Scientist: The target is the KH domain of K homology domain-containing protein 4 from Mycosarcoma maydis: FEVRFQIELANEHREFISGKKNGKVNKVMKQCGVRIKFETFNDYNFLIDVSGNDRNGVLQGLGLLQEELP

The starting binder is an antibody Fv: VH: QVELVQSGAEVKKPGESLKISCKGSGYTFRRYLIGWVRQAPGKGLEWMGEIDPKKLDIEYSPSFQGQVTISADKSISTAYLQWSSLKASDTAMYYCARSAWYQTYFDYWGQGTLVTVSS VL: DIALTQPASVSGSPGQSITISCTGTSSDLGDSIFVSWYQQHPGKAPKLMIYEDSERPSGVSNRFSGSKSGNTASLTISGLQAEDEADYYCSSFDTDNEIFVFGGGTKLTVL

In silico complex, binder last:
């Protein structure tokens, strides 16, 4: 069963979360077995969609992404 | 309105030096990487490397490491590609292209600079 | 190491749909490896047509669509028009080696 979680963040955090060449996000996806998609939301915020078949993997992925926030 | 304008075509002889330019306008230059892409006559696209104009960090493709120098002058929103000693095999079209630091694609490209190296 | 393989040429008639493939060597193209597509008319610079597998930049016709399944990315052009005749390149970023990779290019001919 798929677990899915969506977070809204300020656009200014995008570089910190993504890392160079989306490298931090790619590492999290590979390490935790999750899919991560960024969506434009409005002029101020964007959305992060984290999903996967393993609840622990999704929670770990969220935690790793949260560590990149200032 | 985003625009990358490259310096004009060059005709050179083997052994000569050359520095070509790529000037960005219509955006905040330091927020984007500038990559250089080579296209030999009738051939495909080859990534040569890129520069972060903010930190002046440079990455080279292993195929081009030591063959060219990439640089930038952020005060005039310009990136450069240069050779200390051109070879006939350097004959190609050279494009600059822009990507945000976190992107894995090039959203805008310069018009290209044709470099011809012949005796 | 990512290497991207494209057919050398494809052709179609006006109004038809065509698909250009881009296949990674081994199983290099997965969910975490984005593919972008570029159109290049003769003597012109490449133009971004598709990014992040399936997203269209502003100003690119919805006749162009991208998809990726397994180790193969695809660019589909519907309602083929004469001006679609060009070379098309796929590209991705090899995160392990920190390099951009382009496919060999596909020449689209509109008959």
């Amino acid at each position: 069963f798929e677990v899915r979680f969506q977070i809204e963040l300020a656009n200014e955090h995008r570089e910190f979360i993504s890392g160079k060449k989306n490298g931090k996000v790619n590492k999290v996806m590979k390490q935790c077995g999750v899919r991560i998609k960024f969506e434009t939301f409005n002029d101020y915020n964007f959305l992060i969609d984290v999903s996967g078949n393993d609840r622990n993997g999704v929670l770990q992925g969220l935690g790793l992404l949260q560590e990149e926030l200032p | 309105q985003v625009e990358l304008v490259q310096s004009g075509a060059e005709v050179k002889k083997p052994g000569e030096s050359l520095k070509i330019s790529c000037k960005g306008s219509g955006y905040t230059f330091r927020r984007y990487l500038i990559g250089w892409v080579r296209q030999a006559p009738g051939k495909g696209l080859e990534w040569m490397g890129e520069i972060d104009p903010k930190k002046l960090d440079i990455e080279y493709s292993p195929s081009f490491q030591g063959q060219v120098t990439i640089s930038a002058d952020k005060s005039i929103s310009t990136a450069y590609l240069q050779w200390s000693s051109l070879k006939a095999s350097d004959t190609a079209m050279y494009y600059c292209a822009r990507s945000a630091w976190y992107q894995t694609y090039f959203d805008y490209w310069g018009q290209g600079t044709l470099v011809t190296v012949s005796s | 190491d990512i290497a991207l393989t494209q057919p050398a040429s494809v052709s179609g008639s006006p109004g038809q749909s065509i698909t250009i493939s881009c296949t990674g060597t081994s199983s290099d193209l997965g969910d975490s490896i984005f593919v972008s597509w570029y159109q290049q008319h003769p003597g012109k610079a490449p133009k971004l047509m598709i990014y992040e597998d399936s997203e269209r930049p502003s100003g690119v016709s919805n006749r162009f669509s991208g998809s990726k399944s397994g180790n193969t990315a695809s660019l589909t052009i519907s309602g083929l028009q004469a001006e679609d005749e060009a070379d098309y390149y796929c590209s991705s970023f090899d995160t392990d080696n920190e390099i951009f990779v382009f496919g060999g290019g596909t020449k689209l001919t509109v008959l």

Where do they meet?

Colleague: Mainly at the target loop from Gly19 to Asn22. Binder residues carry VH or VL and are numbered sequentially along each chain; unlabelled residues are the target's. Lys21 forms a salt bridge with VH Glu50 and lies against VH Thr104, VL Phe93 and VL Phe100. VH Trp101 and VH Tyr102 hydrogen-bond to the loop, backbone to backbone, and cover the adjoining helix. All structures and binding effects here are computed predictions, not measurements.

Scientist: VL Thr95, in CDR-L3, only grazes Asn26. Will p.Thr95Ala let the binder engage the target more strongly?

Colleague: No, it is predicted to bind about as strongly, so the start remains the working design. Alanine makes no lasting contact, which suggests threonine contributes little.

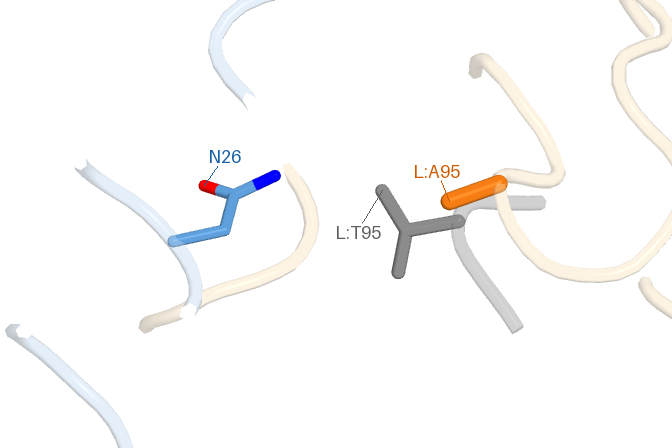
VL p.Thr95Ala near Asn26, with the old side chain gray, the new one orange and the target's residues blue. In every panel, a dashed line is a polar contact in that particular model; some don't hold up in repeat predictions, and the text doesn't count them.

Scientist: VH Tyr102, in CDR-H3, rests on Arg14, Glu15 and Ser18 and bonds to the Asn22 backbone. Is p.Tyr102Phe worth synthesizing for tighter binding?

Colleague: Probably not; predicted binding looks unchanged, and tyrosine stays. Phenylalanine keeps those contacts except Ser18, so the hydroxyl seems dispensable.

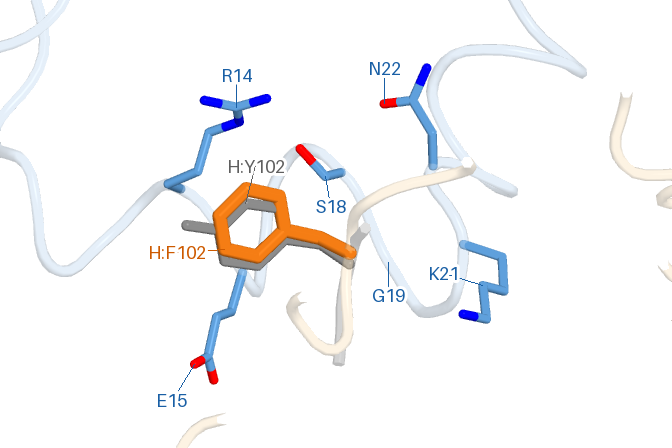
VH p.Tyr102Phe with Arg14, Glu15, Ser18 and Asn22.

Scientist: VH Gln103 just brushes Lys21. Tell me whether p.Gln103Leu gains or loses affinity.

Colleague: It gains predicted affinity and joins the working design. The backbones of the leucine and VH Ala100 now hydrogen-bond to Lys21, VL Phe34 meets Asn22, and VL Glu52 pairs with Arg14. Since leucine bonds through its backbone, its side chain may help by settling CDR-H3 into a better shape.

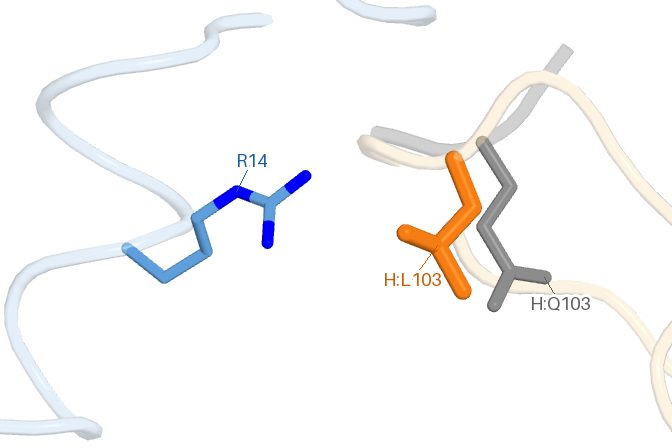
VH p.Gln103Leu with Arg14.

Scientist: VL Phe34, in CDR-L1, lies against Asn22 and Phe38. Good or bad for binding: p.Phe34Tyr?

Colleague: Good, by the prediction, and it is carried forward. Tyrosine contacts Asn22 and Met29 and hydrogen-bonds to the backbone of Ile36, in a strand. VL Ser32 reaches Lys30 but loses its bond to Asn26, and VL Glu98 loses a salt bridge to Lys20. Anchoring the ring through its new hydroxyl probably outweighs those losses.

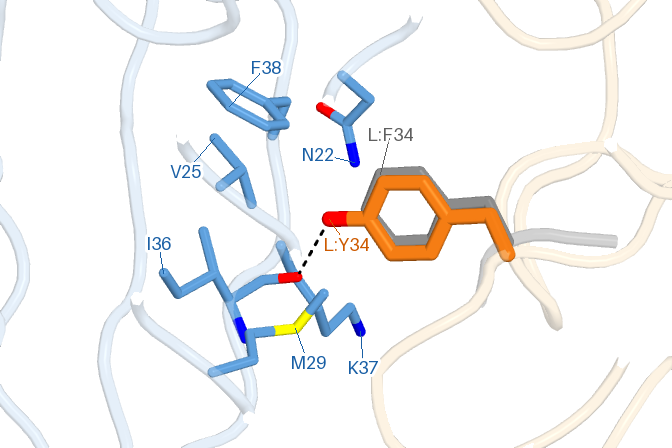
VL p.Phe34Tyr among Asn22, Met29, Ile36 and Phe38.

Scientist: VH Thr104 sits against Lys21. Does p.Thr104Glu sacrifice binding strength?

Colleague: Yes, predicted strength drops, so threonine stays. Glutamate touches and hydrogen-bonds to Asn22 instead of pairing with Lys21. Despite gains elsewhere, VL Ser32 comes away from Asn26 and Met29. A compact, neutral side chain may fit better beside the lysine.

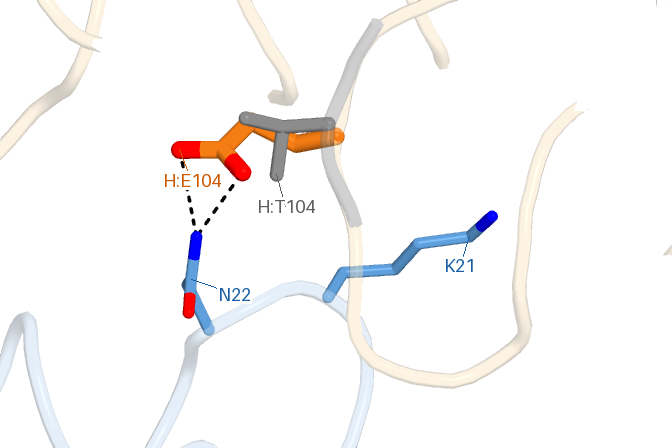
VH p.Thr104Glu beside Lys21 and Asn22.

Scientist: VH Tyr102 covers Arg14, Glu15 and Ser18, while the VH Leu103 backbone bonds to Lys21. What happens if we go with both p.Tyr102Ser and p.Leu103Glu?

Colleague: Modelled binding gets much weaker, and neither is kept. Serine retains only the backbone bond to Asn22, glutamate scarcely reaches Lys21, and VH Ala100 loses its bond to that lysine. Losing the ring and disturbing the loop could both matter, but this trial cannot separate them.

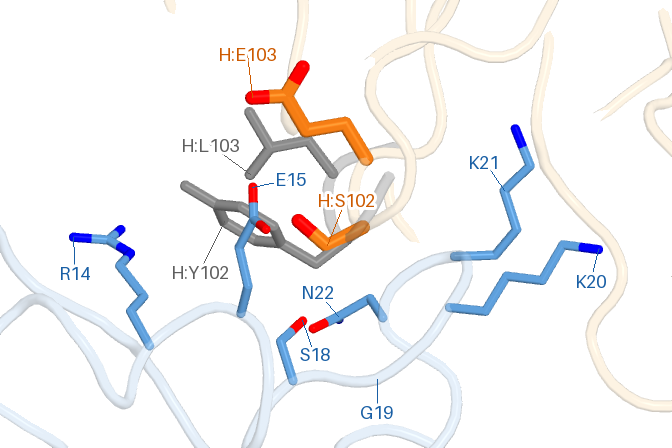
VH p.Tyr102Ser and VH p.Leu103Glu with Arg14, Glu15, Ser18, Lys21 and Asn22.

Scientist: VL Ser32 nestles against Asn26, Met29 and Lys30 on a target helix. Will p.Ser32Phe make the binder engage more strongly?

Colleague: No, far less strongly in the prediction, so serine stays. Phenylalanine touches Met29 and Lys30 but not Asn26. The ring may be too bulky for such a close approach, although the contacts alone hardly explain so large a drop.

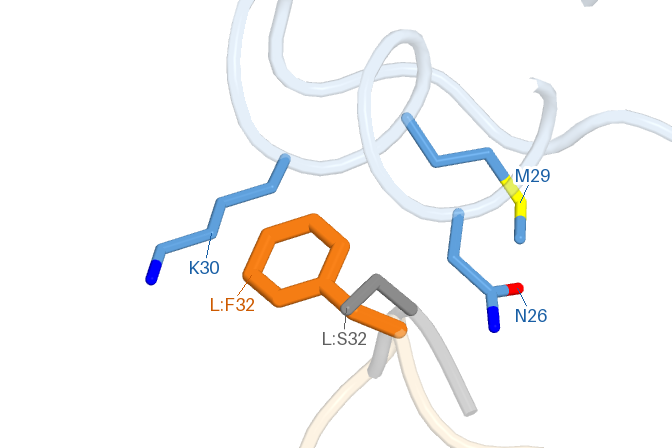
VL p.Ser32Phe with Asn26, Met29 and Lys30.

Scientist: VL Phe100, in CDR-L3, leans on Lys21. Is p.Phe100Asn worth making if I want tighter binding?

Colleague: Yes, likely worth it: predicted binding improves, and it enters the working design. Asparagine hardly contacts Lys21, but VH Arg31 gains a salt bridge with Glu15, and VL Ser32 hydrogen-bonds to Asn26. Meanwhile VH Glu59 loses its bridge to Lys20, and VH Ala100 and VH Leu103 lose their bonds to Lys21. The smaller residue may let the binder reseat, though this mixed exchange gives no clear cause.

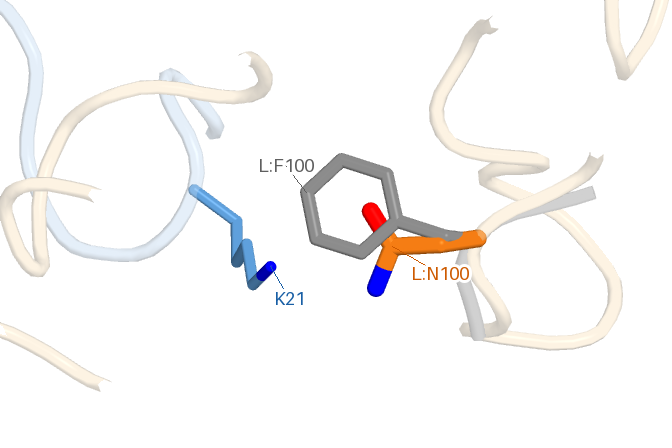
VL p.Phe100Asn near Lys21.

Scientist: VL Glu55, in CDR-L2, skims Lys37 and Phe38, and VL Thr95 skims Asn26 and Lys30. Tell me whether p.Glu55Asn together with p.Thr95Tyr gains or loses affinity.

Colleague: The pair gains computed affinity, and both are kept. Asparagine hydrogen-bonds to Lys37 and the Phe38 backbone, while tyrosine rests on Asn26 and bonds to the Lys21 backbone. VL Asp31 also meets Arg35, though other CDR-L1 contacts loosen. Turning marginal contacts into hydrogen bonds probably helps, but neither edit can take the credit alone.

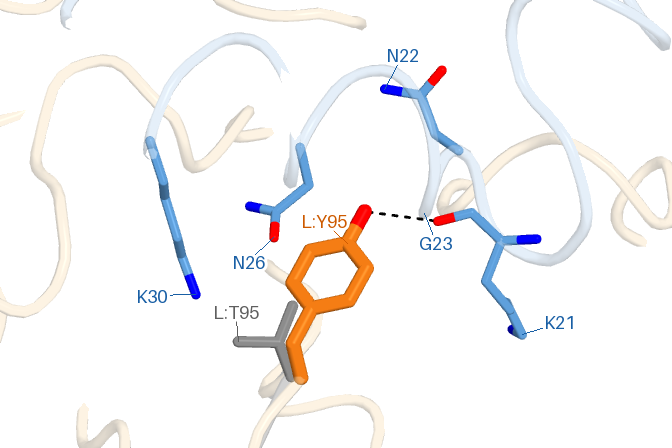
VL p.Thr95Tyr with Lys21, Asn26 and Lys30.

Scientist: VL Tyr95 now spans Asn26 and the Lys21 backbone. Is p.Tyr95Lys good or bad for binding?

Colleague: Bad, as modelled, so tyrosine stays. Lysine loses the hydrogen bond and only brushes Asn26. A rigid ring holding out a hydroxyl seems to suit this lysine-rich surface better than a flexible positive side chain.

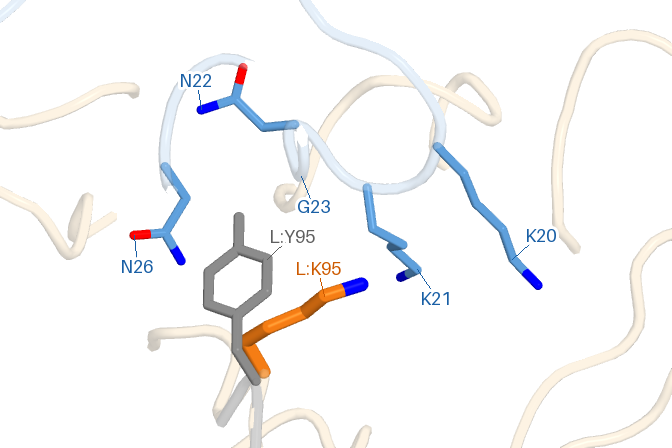
VL p.Tyr95Lys with Lys20, Lys21 and Asn26.

Scientist: VH Tyr102 still covers Arg14, Glu15 and Ser18. Does p.Tyr102Ser alone sacrifice strength?

Colleague: Yes, a great deal of predicted strength, and it is dropped. The backbone bond to Asn22 survives, but the helix packing disappears, as does the bridge from VL Glu52 to Arg14. Given that phenylalanine is tolerated, the ring appears to be what matters.

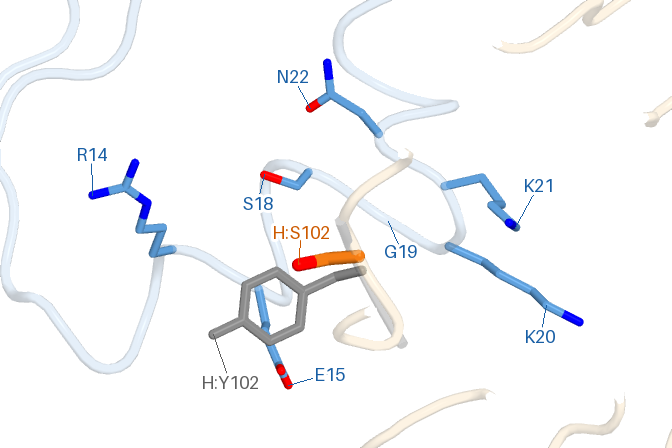
VH p.Tyr102Ser with Arg14, Glu15, Ser18 and Asn22.

Scientist: VH Trp101 lies across Glu15, Gly19 and Lys20 and bonds to the Lys21 backbone. What happens with p.Trp101Tyr?

Colleague: Binding is expected to weaken, so tryptophan stays. Tyrosine keeps those contacts except Gly19, and VL Asn55 loses its bond to Lys37. The broader indole probably covers the backbone exposed at glycine better.

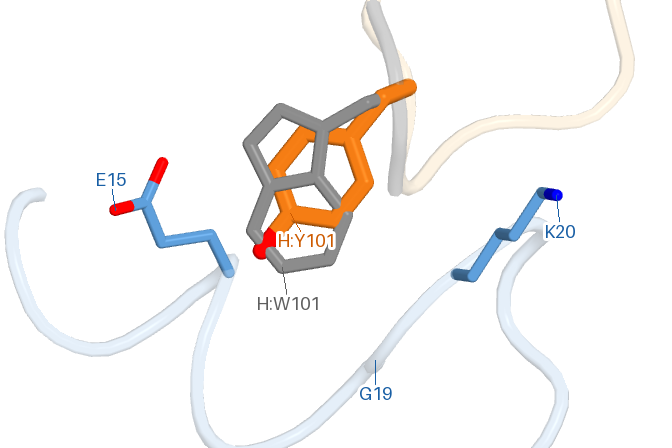
VH p.Trp101Tyr with Glu15, Gly19 and Lys20.

Scientist: Back at VH Tyr102, against Arg14, Glu15 and Ser18, will p.Tyr102Asp give stronger engagement?

Colleague: No, predicted engagement is far weaker, and the working design stands. Aspartate forms a salt bridge with Arg14 and a hydrogen bond to Ser18, but sits close to the negative Glu15, while VL Glu52 loses its own bridge to Arg14. The new bonds apparently cannot repay the repulsion and the missing ring.

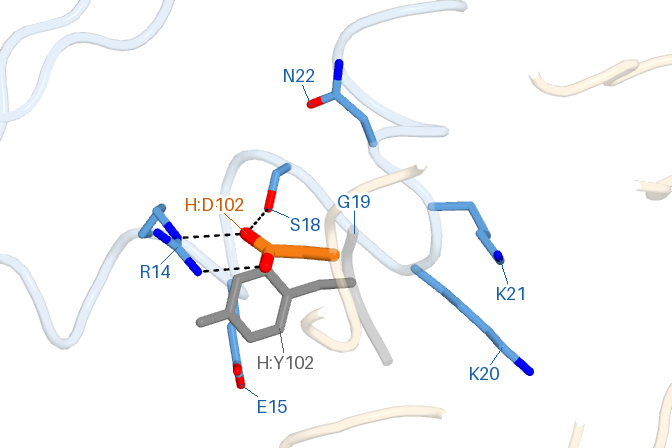
VH p.Tyr102Asp with Arg14, Glu15, Ser18 and Asn22.

Scientist: VL Phe93, in CDR-L3, presses against Lys21. Is p.Phe93Glu worth synthesizing?

Colleague: No, it is predicted to bind far worse, so phenylalanine stays. Glutamate makes only faint contact with Lys21 and no salt bridge. VL Tyr95 and VL Ser32 lose their bonds to Lys21 and Asn26, respectively. The ring likely supports the lysine's long side chain in a way a carboxylate cannot.

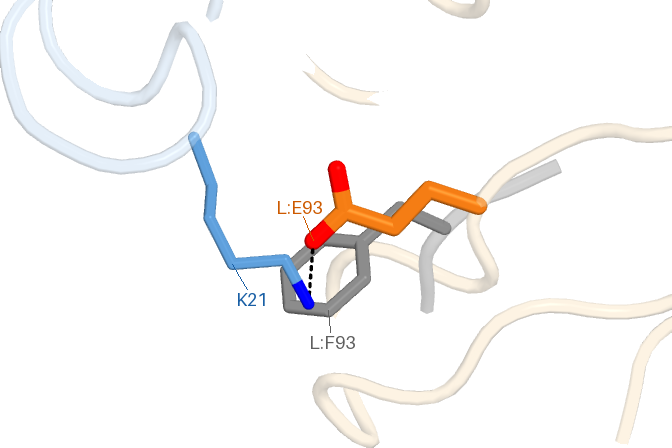
VL p.Phe93Glu beside Lys21.

Scientist: With VL Phe93 still against Lys21, does p.Phe93Tyr gain or lose affinity?

Colleague: Neither; predicted affinity is about the same, and the edit is not adopted. Tyrosine also rests on Lys21, consistent with the ring doing the work.

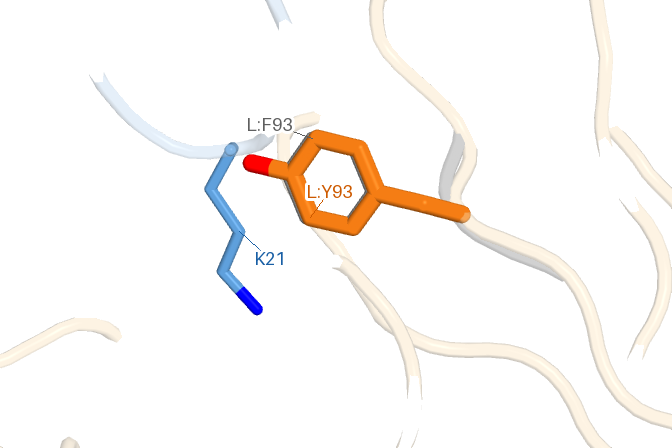
VL p.Phe93Tyr beside Lys21.

Scientist: Which design comes out best?

Colleague: The one carrying VH p.Gln103Leu and, in VL, p.Phe34Tyr, p.Glu55Asn, p.Thr95Tyr and p.Phe100Asn. It is predicted to bind far better than the start, with a confidently modelled interface. Its sequence is: VH: QVELVQSGAEVKKPGESLKISCKGSGYTFRRYLIGWVRQAPGKGLEWMGEIDPKKLDIEYSPSFQGQVTISADKSISTAYLQWSSLKASDTAMYYCARSAWYLTYFDYWGQGTLVTVSS VL: DIALTQPASVSGSPGQSITISCTGTSSDLGDSIYVSWYQQHPGKAPKLMIYEDSNRPSGVSNRFSGSKSGNTASLTISGLQAEDEADYYCSSFDYDNEINVFGGGTKLTVL

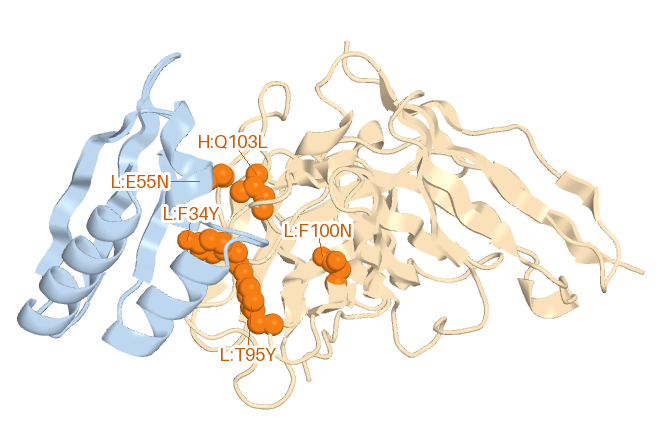
The whole final complex, with the target pale blue, the binder pale orange and side chains that differ from the start as orange spheres.

Scientist: So what does this target want from a binder?

Colleague: The predictions favor surrounding Lys21 with a salt bridge from VH Glu50, an aromatic ring at VL 93 and threonine at VH 104. Over the neighboring loop and helix, they favor tryptophan at VH 101 and tyrosine or phenylalanine at VH 102. Leucine at VH 103 and asparagine at VL 100 seem to help indirectly.

They also favor side chains that hydrogen-bond to the target's backbone: VL Tyr34, and VL Asn55 together with VL Tyr95. They argue against a bulky ring at VL 32, lysine at VL 95 and removing the ring at VH 102. Acidic replacements at VH 102, VH 104 and VL 93 all lower predicted binding, even with a positive target residue close by.